The target is the Arf-GAP domain of Saccharomyces cerevisiae protein GTS1.

Target sequence: DRELKELINSSENANKCGECGNFYPTWCSVNLGVFLCGRCASVHRKVFGSRDDDAFSNVKSLSMDRWTREDIDELVSLGGNKGNARFWNPKNVPFPFDGDDDKAIVEHYIRDKYILGKFRYDEIKPED

Starting antibody Fv, with heavy (HC) and light (LC) chains each numbered sequentially: VH: QVQLQESGPGLVKPSETLSLTCTVSGFITDDDFDHWVRQAPGKGLEWLGVIHLDAGAIYNTPFTSRLTISVDTSKNQFSLKLSSVTAADTAVYYCAREVYIYLPHWGQGTLVTVSS VL: EIVLTQSPDFQSVTPKEKVTITCRASQSVDTNLHWYQQKPDQSPKLLIKHASELASGIPSRFSGSGSGTDFTLTINSLEAEDAATYYCQQRELDSMTFGQGTKLEIK

Predicted complex (target, then binder):
Amino acid sequence: DRELKELINSSENANKCGECGNFYPTWCSVNLGVFLCGRCASVHRKVFGSRDDDAFSNVKSLSMDRWTREDIDELVSLGGNKGNARFWNPKNVPFPFDGDDDKAIVEHYIRDKYILGKFRYDEIKPED
Amino acid sequence: QVQLQESGPGLVKPSETLSLTCTVSGFITDDDFDHWVRQAPGKGLEWLGVIHLDAGAIYNTPFTSRLTISVDTSKNQFSLKLSSVTAADTAVYYCAREVYIYLPHWGQGTLVTVSS
Amino acid sequence: EIVLTQSPDFQSVTPKEKVTITCRASQSVDTNLHWYQQKPDQSPKLLIKHASELASGIPSRFSGSGSGTDFTLTINSLEAEDAATYYCQQRELDSMTFGQGTKLEIK
Repeated sequence: DRELKELINSSENANKCGECGNFYPTWCSVNLGVFLCGRCASVHRKVFGSRDDDAFSNVKSLSMDRWTREDIDELVSLGGNKGNARFWNPKNVPFPFDGDDDKAIVEHYIRDKYILGKFRYDEIKPED
Repeated sequence: QVQLQESGPGLVKPSETLSLTCTVSGFITDDDFDHWVRQAPGKGLEWLGVIHLDAGAIYNTPFTSRLTISVDTSKNQFSLKLSSVTAADTAVYYCAREVYIYLPHWGQGTLVTVSS
Repeated sequence: EIVLTQSPDFQSVTPKEKVTITCRASQSVDTNLHWYQQKPDQSPKLLIKHASELASGIPSRFSGSGSGTDFTLTINSLEAEDAATYYCQQRELDSMTFGQGTKLEIK
């Protein structure tokens, strides 16, 4: 718990949702290495399913789910929010702030980012 | 859409405590950042503070000794108490809800006059 | 604390003119700079979010630009109902600040 809070506040994560920039994220996609606000976590669960260990995006609650050393080590190795952005969004495609709380627009953005890989330059920087 | 409504006395005597409540039409959750902002007559907007269920209340520096912001999730309300008021605290007080680090939702505002 | 300084404080404007209002931040806020319109006796209304994105329902004559420390709100072909006070705003983890405001009046 203390270690997780230190990680969230680190320069890699800046206590922000890695998708929209909201402060004090309460969720995390462990295997995508990104901290999430509740709105963005809901979109991840909808797009990628809610089966945690098998999901393309394994979303855990910072307070309600069990966190292991392996979870923390994976987040660190992936580089957190900054690592996620470098790998999945090197084109720096902006988050769609259109229409407050419009999940459909955010769902399309998340599908474009992770399923279609539209924000990547594969020939420039292939990463895992 | 969420709606916000300020309520409380419009007149407060000097040295007393100004107390306001904002009622939210939806729920207050750990994703919500709910703010108080005020505006003295003829002046600009002044941020007072914000409340979040996990982070607690965060206050603008000049107000840290006099301001308390609190939340009651069972009533979907958050509140402001400003102690030891003077005429300089006369203002319209707004509650507002943050989305994506901007404020798209504002209450109507309520004028509080500090006068003897 | 990040200070937002607007210019001008006041401007008397003619309908149909192009109006430009600036906001300067004392430190970089990247694109996290937002604009509001406030008419007399009304609550502020969000106009521009994240420097350049129009809020829902805002006429296309409004636009925003900038990043880092220097930001601009532009009204192309001013209309009479655009007479109002305009504020910029930024948000950090533990603070929020507004510019001092720019009042536009119709000549």

All structures and binding effects here are computed, and it would take experiments to confirm them.

The first variant is HC V99L, in CDR-H3, where valine only grazes target Arg39 and Asp100. The change is predicted to strengthen binding. Leucine packs against Asp100, so its extra carbon probably spans a gap that valine leaves open. This variant becomes the parent, the design on which further changes are made.

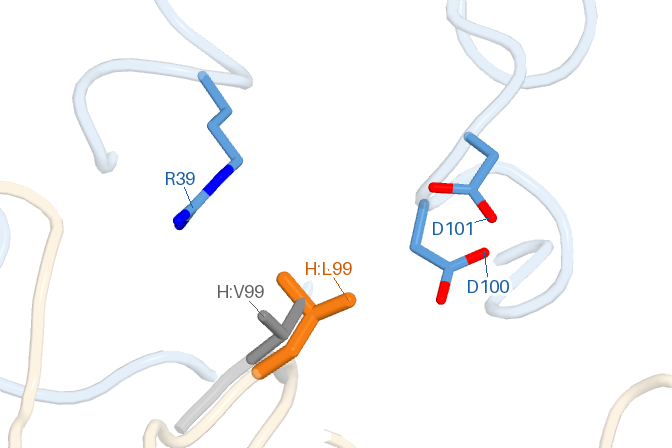
HC V99L with the old side chain in gray, the new one in orange, and target Arg39, Asp100 and Asp101 in blue. Only one of the repeated predictions is pictured each time, with dashes for its possible hydrogen bonds; the text goes by what most predictions agree on, which may be fewer bonds.

Next, HC F33Y in CDR-H1 is paired with HC H52F in CDR-H2. Phe33 lies against target Phe23 and Tyr24, while His52 just brushes Tyr24. Predicted binding is about the same, so the parent stays. Tyr33 hydrogen-bonds to the target Phe23 backbone and Phe52 meets target Tyr24 and Thr26, but HC Asp31 loses its bonds to the target backbone, which may cancel the gain.

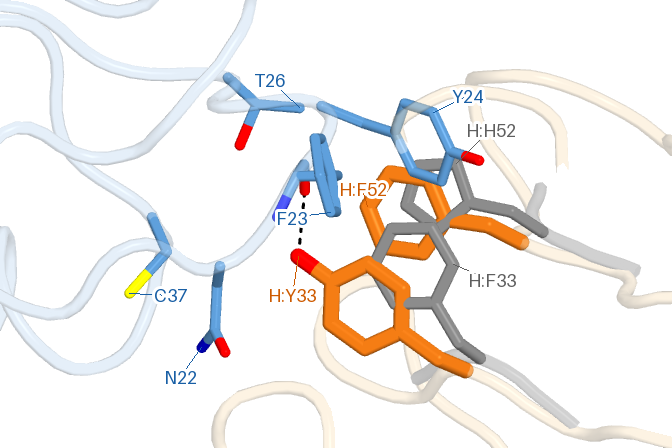
HC F33Y and H52F beside target Asn22, Phe23, Tyr24 and Thr26.

HC I58F replaces a CDR-H2 isoleucine that rests on target Tyr24. The modelled interaction gets weaker, and isoleucine is kept. Phenylalanine finds no lasting contact, and HC Asp31 loses its packing against target Gly38 and Arg39. A rigid ring apparently fits here less well than a compact, branched side chain.

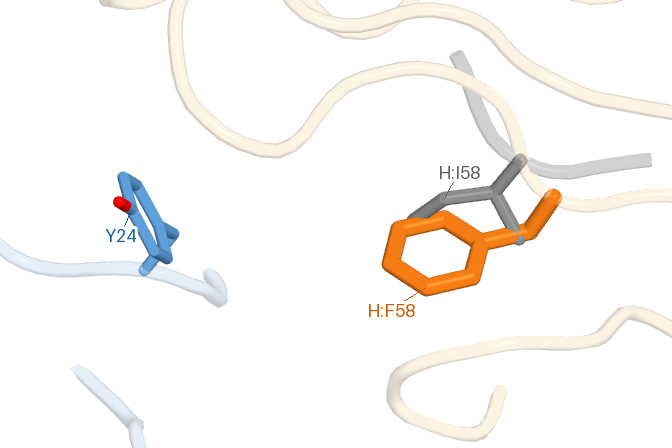
HC I58F and target Tyr24.

Another variant combines HC D30T, I58N and L99K. In the parent, Asp30 in CDR-H1 skims target Thr26, Ile58 contacts target Tyr24, and Leu99 contacts target Asp100. The set is computed to be unfavorable and is dropped. Lys99 forms a salt bridge with Asp100, but Thr30 has no stable partner and Asn58 hardly reaches Tyr24. Lost hydrophobic packing, or the cost of stripping water from lysine, could outweigh the new charge pair.

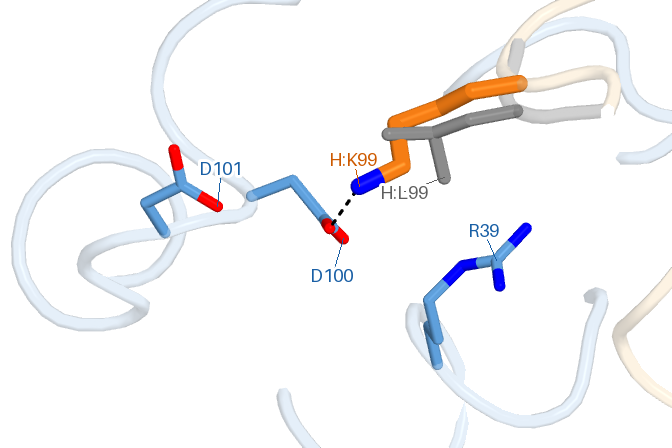
HC L99K near target Arg39, Asp100 and Asp101.

LC E53L and R91M each remove a charge. Glu53 in CDR-L2 sits near the similarly negative target Asp98, and Arg91 in CDR-L3 leans on target Phe23. This variant is predicted to bind far worse and is set aside. The complex cannot be modelled with confidence, so there are no reliable contacts to explain the loss or assign it to either change.

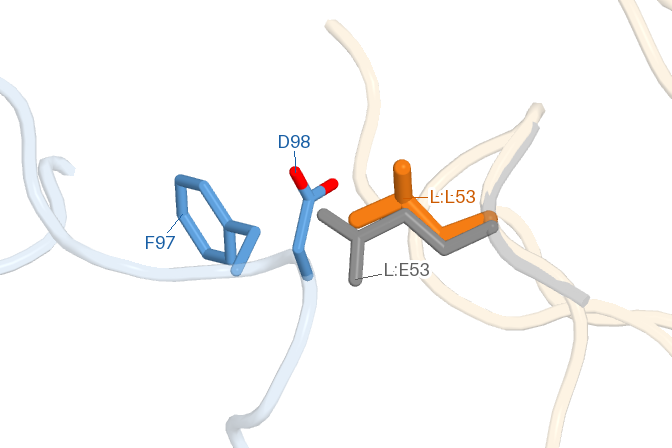
LC E53L with target Phe97 and Asp98, the parent superimposed on the variant's pose.

HC H52V and LC H50V replace two histidines, the first at the edge of target Tyr24 and the second, in CDR-L2, against target Phe97. The modelled interaction gets much weaker, and both histidines stay. No dependable binding pose emerges. Valine may be too short to cover Phe97, though neither change is tested alone.

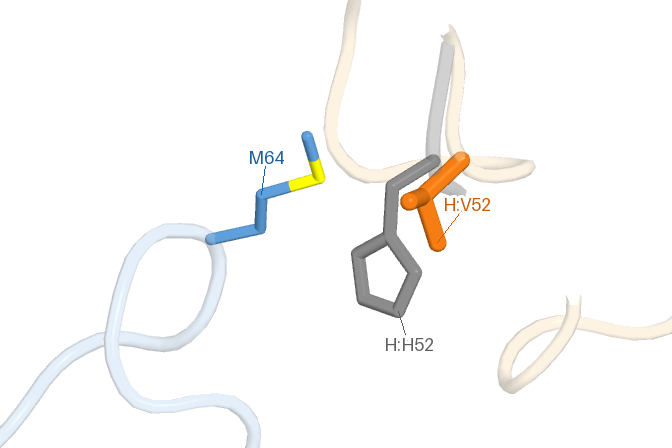
HC H52V with target Met64, the parent overlaid on the variant's pose.

HC D31E, HC P104L and LC E53I come together. Asp31 in CDR-H1 hydrogen-bonds to the backbone of target Gly38 and Arg39, Pro104 in CDR-H3 has no consistent contact, and Glu53 faces target Asp98. The combination is computed to be favorable, and all three changes join HC Leu99 in the parent.

Glu31 forms salt bridges with target Arg39 and Lys103, Leu104 reaches target Asp100, and Ile53 packs against target Phe97 and Asp98. Longer reach toward positive charges, added packing and relief of acid-acid repulsion are all plausible contributors, but this variant cannot separate them.

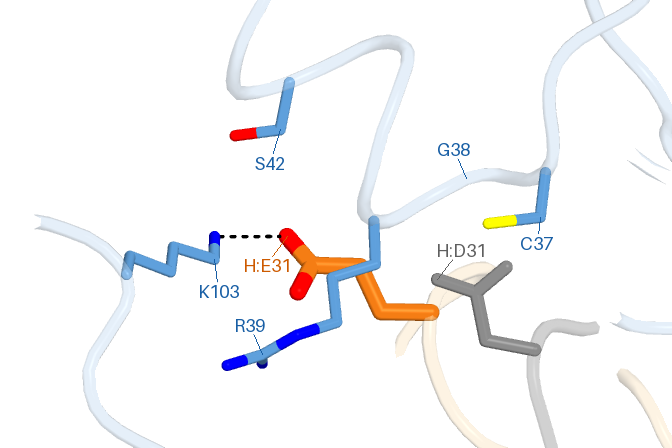
HC D31E among target Gly38, Arg39, Ser42 and Lys103.

LC L93S shrinks a CDR-L3 leucine that touches target Asn15, Phe23 and Tyr24. The change is computed to be roughly neutral and is not kept. Serine still contacts Phe23 and hydrogen-bonds to Asn15 and Tyr24, so polar contacts seem to make up for the lost nonpolar surface.

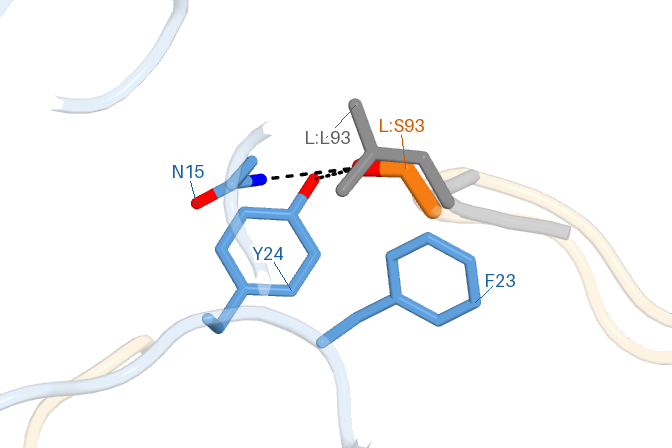
LC L93S with target Asn15, Phe23 and Tyr24.

HC E31D, HC D54G and LC E92D alter three acidic residues. Glu31 pairs with target Arg39 and Lys103, Asp54 in CDR-H2 rests on target Thr26, and Glu92 in CDR-L3 grazes target Phe23. Predicted binding hardly moves, and the parent stands. Asp31 trades the salt bridges for backbone hydrogen bonds, Gly54 loses Thr26, and Asp92 stays marginal. HC Asp32 picks up a salt bridge to Arg39, suggesting that neighboring acids can cover for each other.

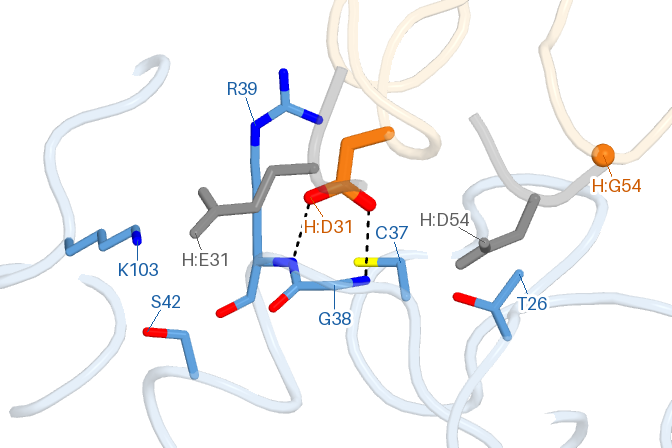
HC E31D and D54G with target Thr26, Gly38, Arg39 and Lys103.

HC E98H changes a CDR-H3 glutamate that scarcely reaches target Asn22. The modelled interaction is about as strong as before, so glutamate remains. Histidine hydrogen-bonds to Asn22, but HC Leu99 comes off target Asp100 and HC Tyr100 comes off target Phe97, which looks like an even trade.

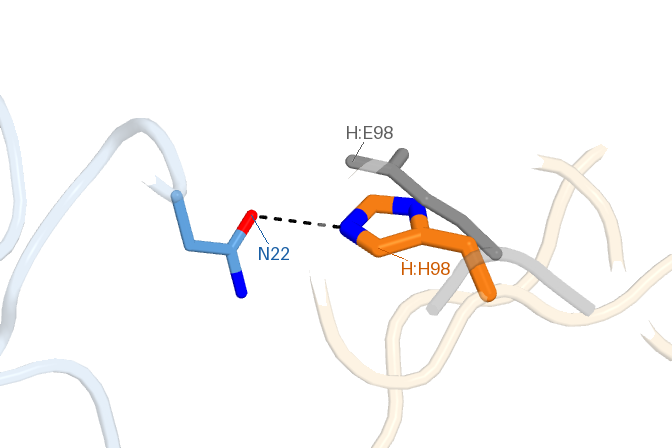
HC E98H next to target Asn22.

LC R91G, E92K and L93S rewrite a stretch of CDR-L3. Arg91 and Leu93 both lie against target Phe23, Leu93 also meets target Asn15 and Tyr24, and Glu92 is peripheral. The variant is predicted to bind about as well as the parent and is not adopted. All three new residues make only glancing contact, while LC Asp94 now packs against Phe23 and Tyr24. The loop may compensate through that neighbor, or simply contribute little.

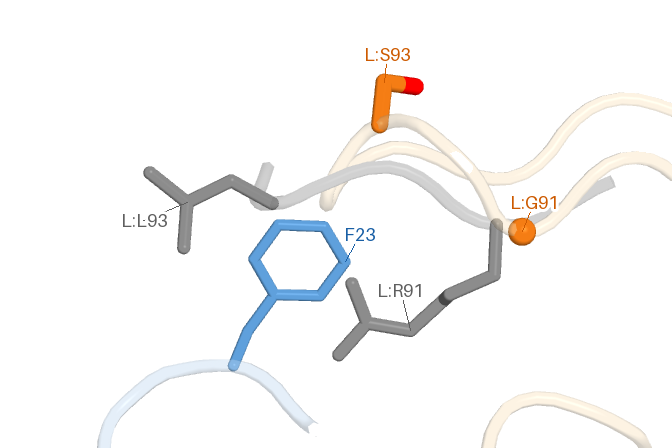
LC L93S and R91G near target Phe23, with the parent placed on the variant's pose.

LC H50F swaps the histidine on target Phe97 for a nonpolar ring. This is predicted to weaken binding, so histidine is retained. Phenylalanine still packs against Phe97, and the local contacts do not explain the result. Elsewhere, HC Glu31 and Tyr100 lose their polar bonds to target Arg39, hinting that the larger ring shifts how the antibody sits.

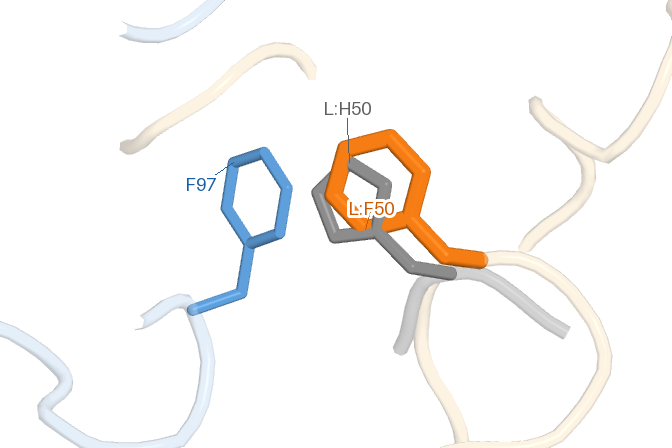
LC H50F beside target Phe97.

LC L93V shortens the leucine that spans target Asn15, Phe23 and Tyr24. Computed binding is essentially unchanged, and the parent keeps leucine. Valine reaches the same residues and its backbone hydrogen-bonds to Tyr24. As with serine, the position appears tolerant of a smaller side chain.

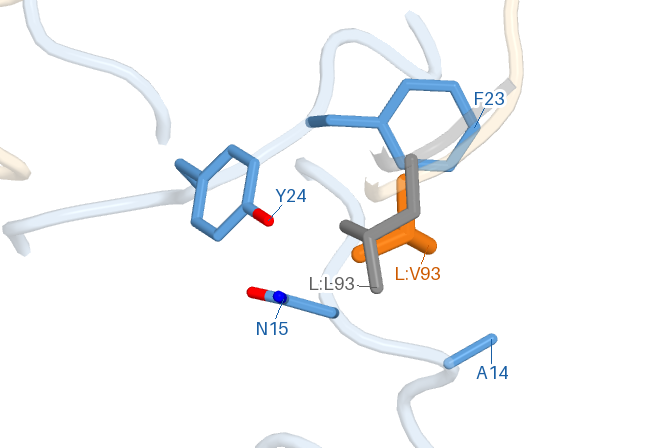
LC L93V with target Ala14, Asn15, Phe23 and Tyr24.

HC I101L is combined with LC I53R and E92I. Ile101 in CDR-H3 sits on target Phe23, Ile53 covers target Phe97 and Asp98, and Glu92 is at the fringe of Phe23. The set is computed to be strongly unfavorable and is discarded.

The new contacts look reasonable: Leu101 meets target Asn22 and Phe23, Arg53 forms a salt bridge with Asp98, and the Ile92 backbone bonds to target Lys16. LC Leu93 loses target Asn15 and Tyr24, but a similar loss is tolerated in the CDR-L3 triple variant, so the contacts leave this large drop unexplained.

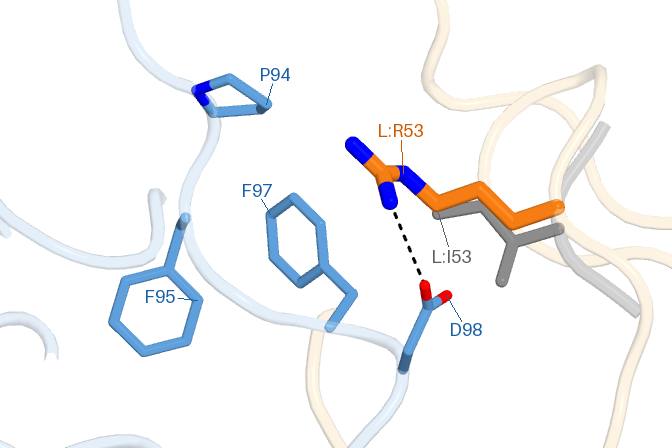
LC I53R near target Phe95, Phe97 and Asp98.

HC F33I and Y100I replace two aromatics. Phe33 touches target Tyr24, while Tyr100 in CDR-H3 lies against target Cys20, Arg39, Phe95 and Phe97 and hydrogen-bonds to Arg39. The variant is predicted to bind slightly better and becomes the parent.

Ile33 keeps the Tyr24 contact, and HC Val50 joins it there. Ile100 gives up Arg39 but holds Cys20, Phe95 and Phe97 and adds target Asp100. Both patches seem to accept aliphatic packing in place of a ring, though the small gain cannot be credited to either change alone.

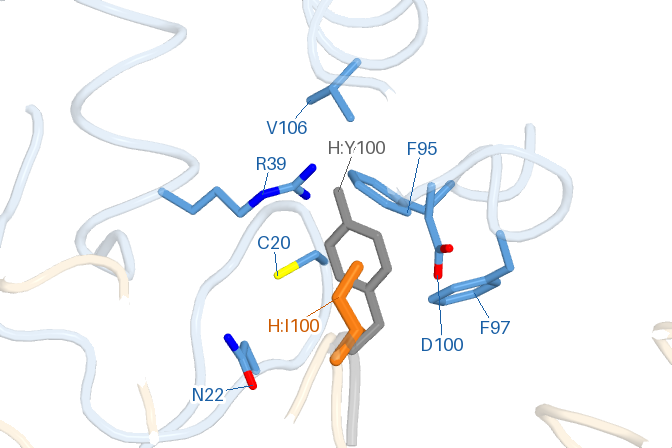
HC Y100I among target Cys20, Arg39, Phe95, Phe97 and Asp100.

HC I33Y, H52F and I100Y introduce larger aromatic side chains. Ile33 and His52 both contact target Tyr24, and Ile100 occupies the patch around target Phe95 and Phe97. The modelled interaction stays about level, so the parent is unchanged. Tyr33 moves to target Asn22 and the Phe23 backbone, Phe52 keeps Tyr24, and Tyr100 regains target Arg39. HC Val50 loses Tyr24 and HC Glu31 loses a hydrogen bond to target Ser42, possibly offsetting those additions.

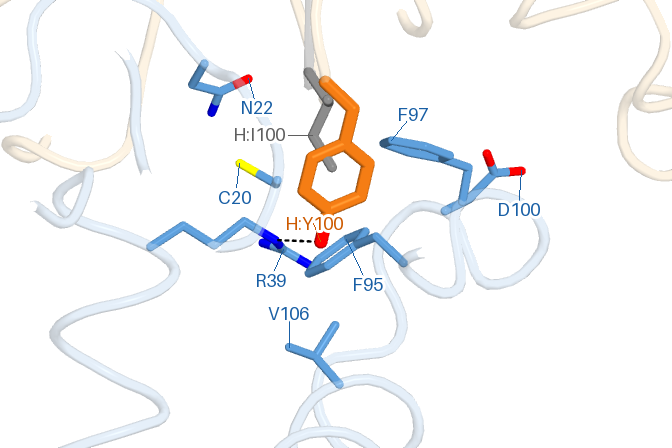
HC I100Y with target Cys20, Asn22, Arg39, Phe95 and Phe97.

The best design overall carries HC D31E, F33I, V99L, Y100I and P104L plus LC E53I. Its interface is confidently modelled, and it is predicted to bind far better than the starting antibody.

Final sequence: VH: QVQLQESGPGLVKPSETLSLTCTVSGFITDEDIDHWVRQAPGKGLEWLGVIHLDAGAIYNTPFTSRLTISVDTSKNQFSLKLSSVTAADTAVYYCARELIIYLLHWGQGTLVTVSS VL: EIVLTQSPDFQSVTPKEKVTITCRASQSVDTNLHWYQQKPDQSPKLLIKHASILASGIPSRFSGSGSGTDFTLTINSLEAEDAATYYCQQRELDSMTFGQGTKLEIK

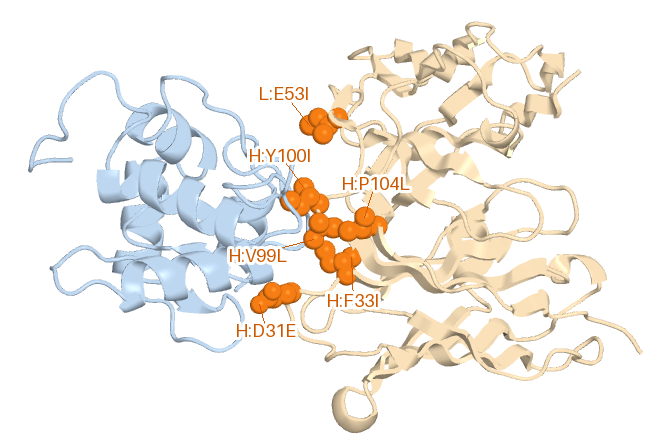
The final complex, with the target in pale blue, the antibody in pale orange, and side chains that differ from the start as orange spheres.

For this target, the predictions favor covering two aromatic patches. Around target Phe23 and Tyr24, that means compact hydrophobic residues such as HC Ile33, Ile58 and Ile101, although rings also fit at HC 33. At target Cys20, Phe95 and Phe97, it means isoleucine or tyrosine at HC 100, with LC His50 and Ile53 flanking Phe97.

Among the charged sites, target Asp100 is best served in the models by packing from HC Leu99, a hydrogen bond from HC Tyr102 and a salt bridge from LC Lys49. An acid of either length at HC 31 suits the region around target Arg39. LC 93 accepts leucine, valine or serine.

The predictions argue against phenylalanine at HC 58 or LC 50. They also disfavor the combinations containing HC Lys99, LC Arg53, LC Leu53 with Met91, or HC Val52 with LC Val50, where individual blame is uncertain. The first two of these add salt bridges and are still predicted to bind worse, so a new charge pair alone is poor grounds for keeping a change.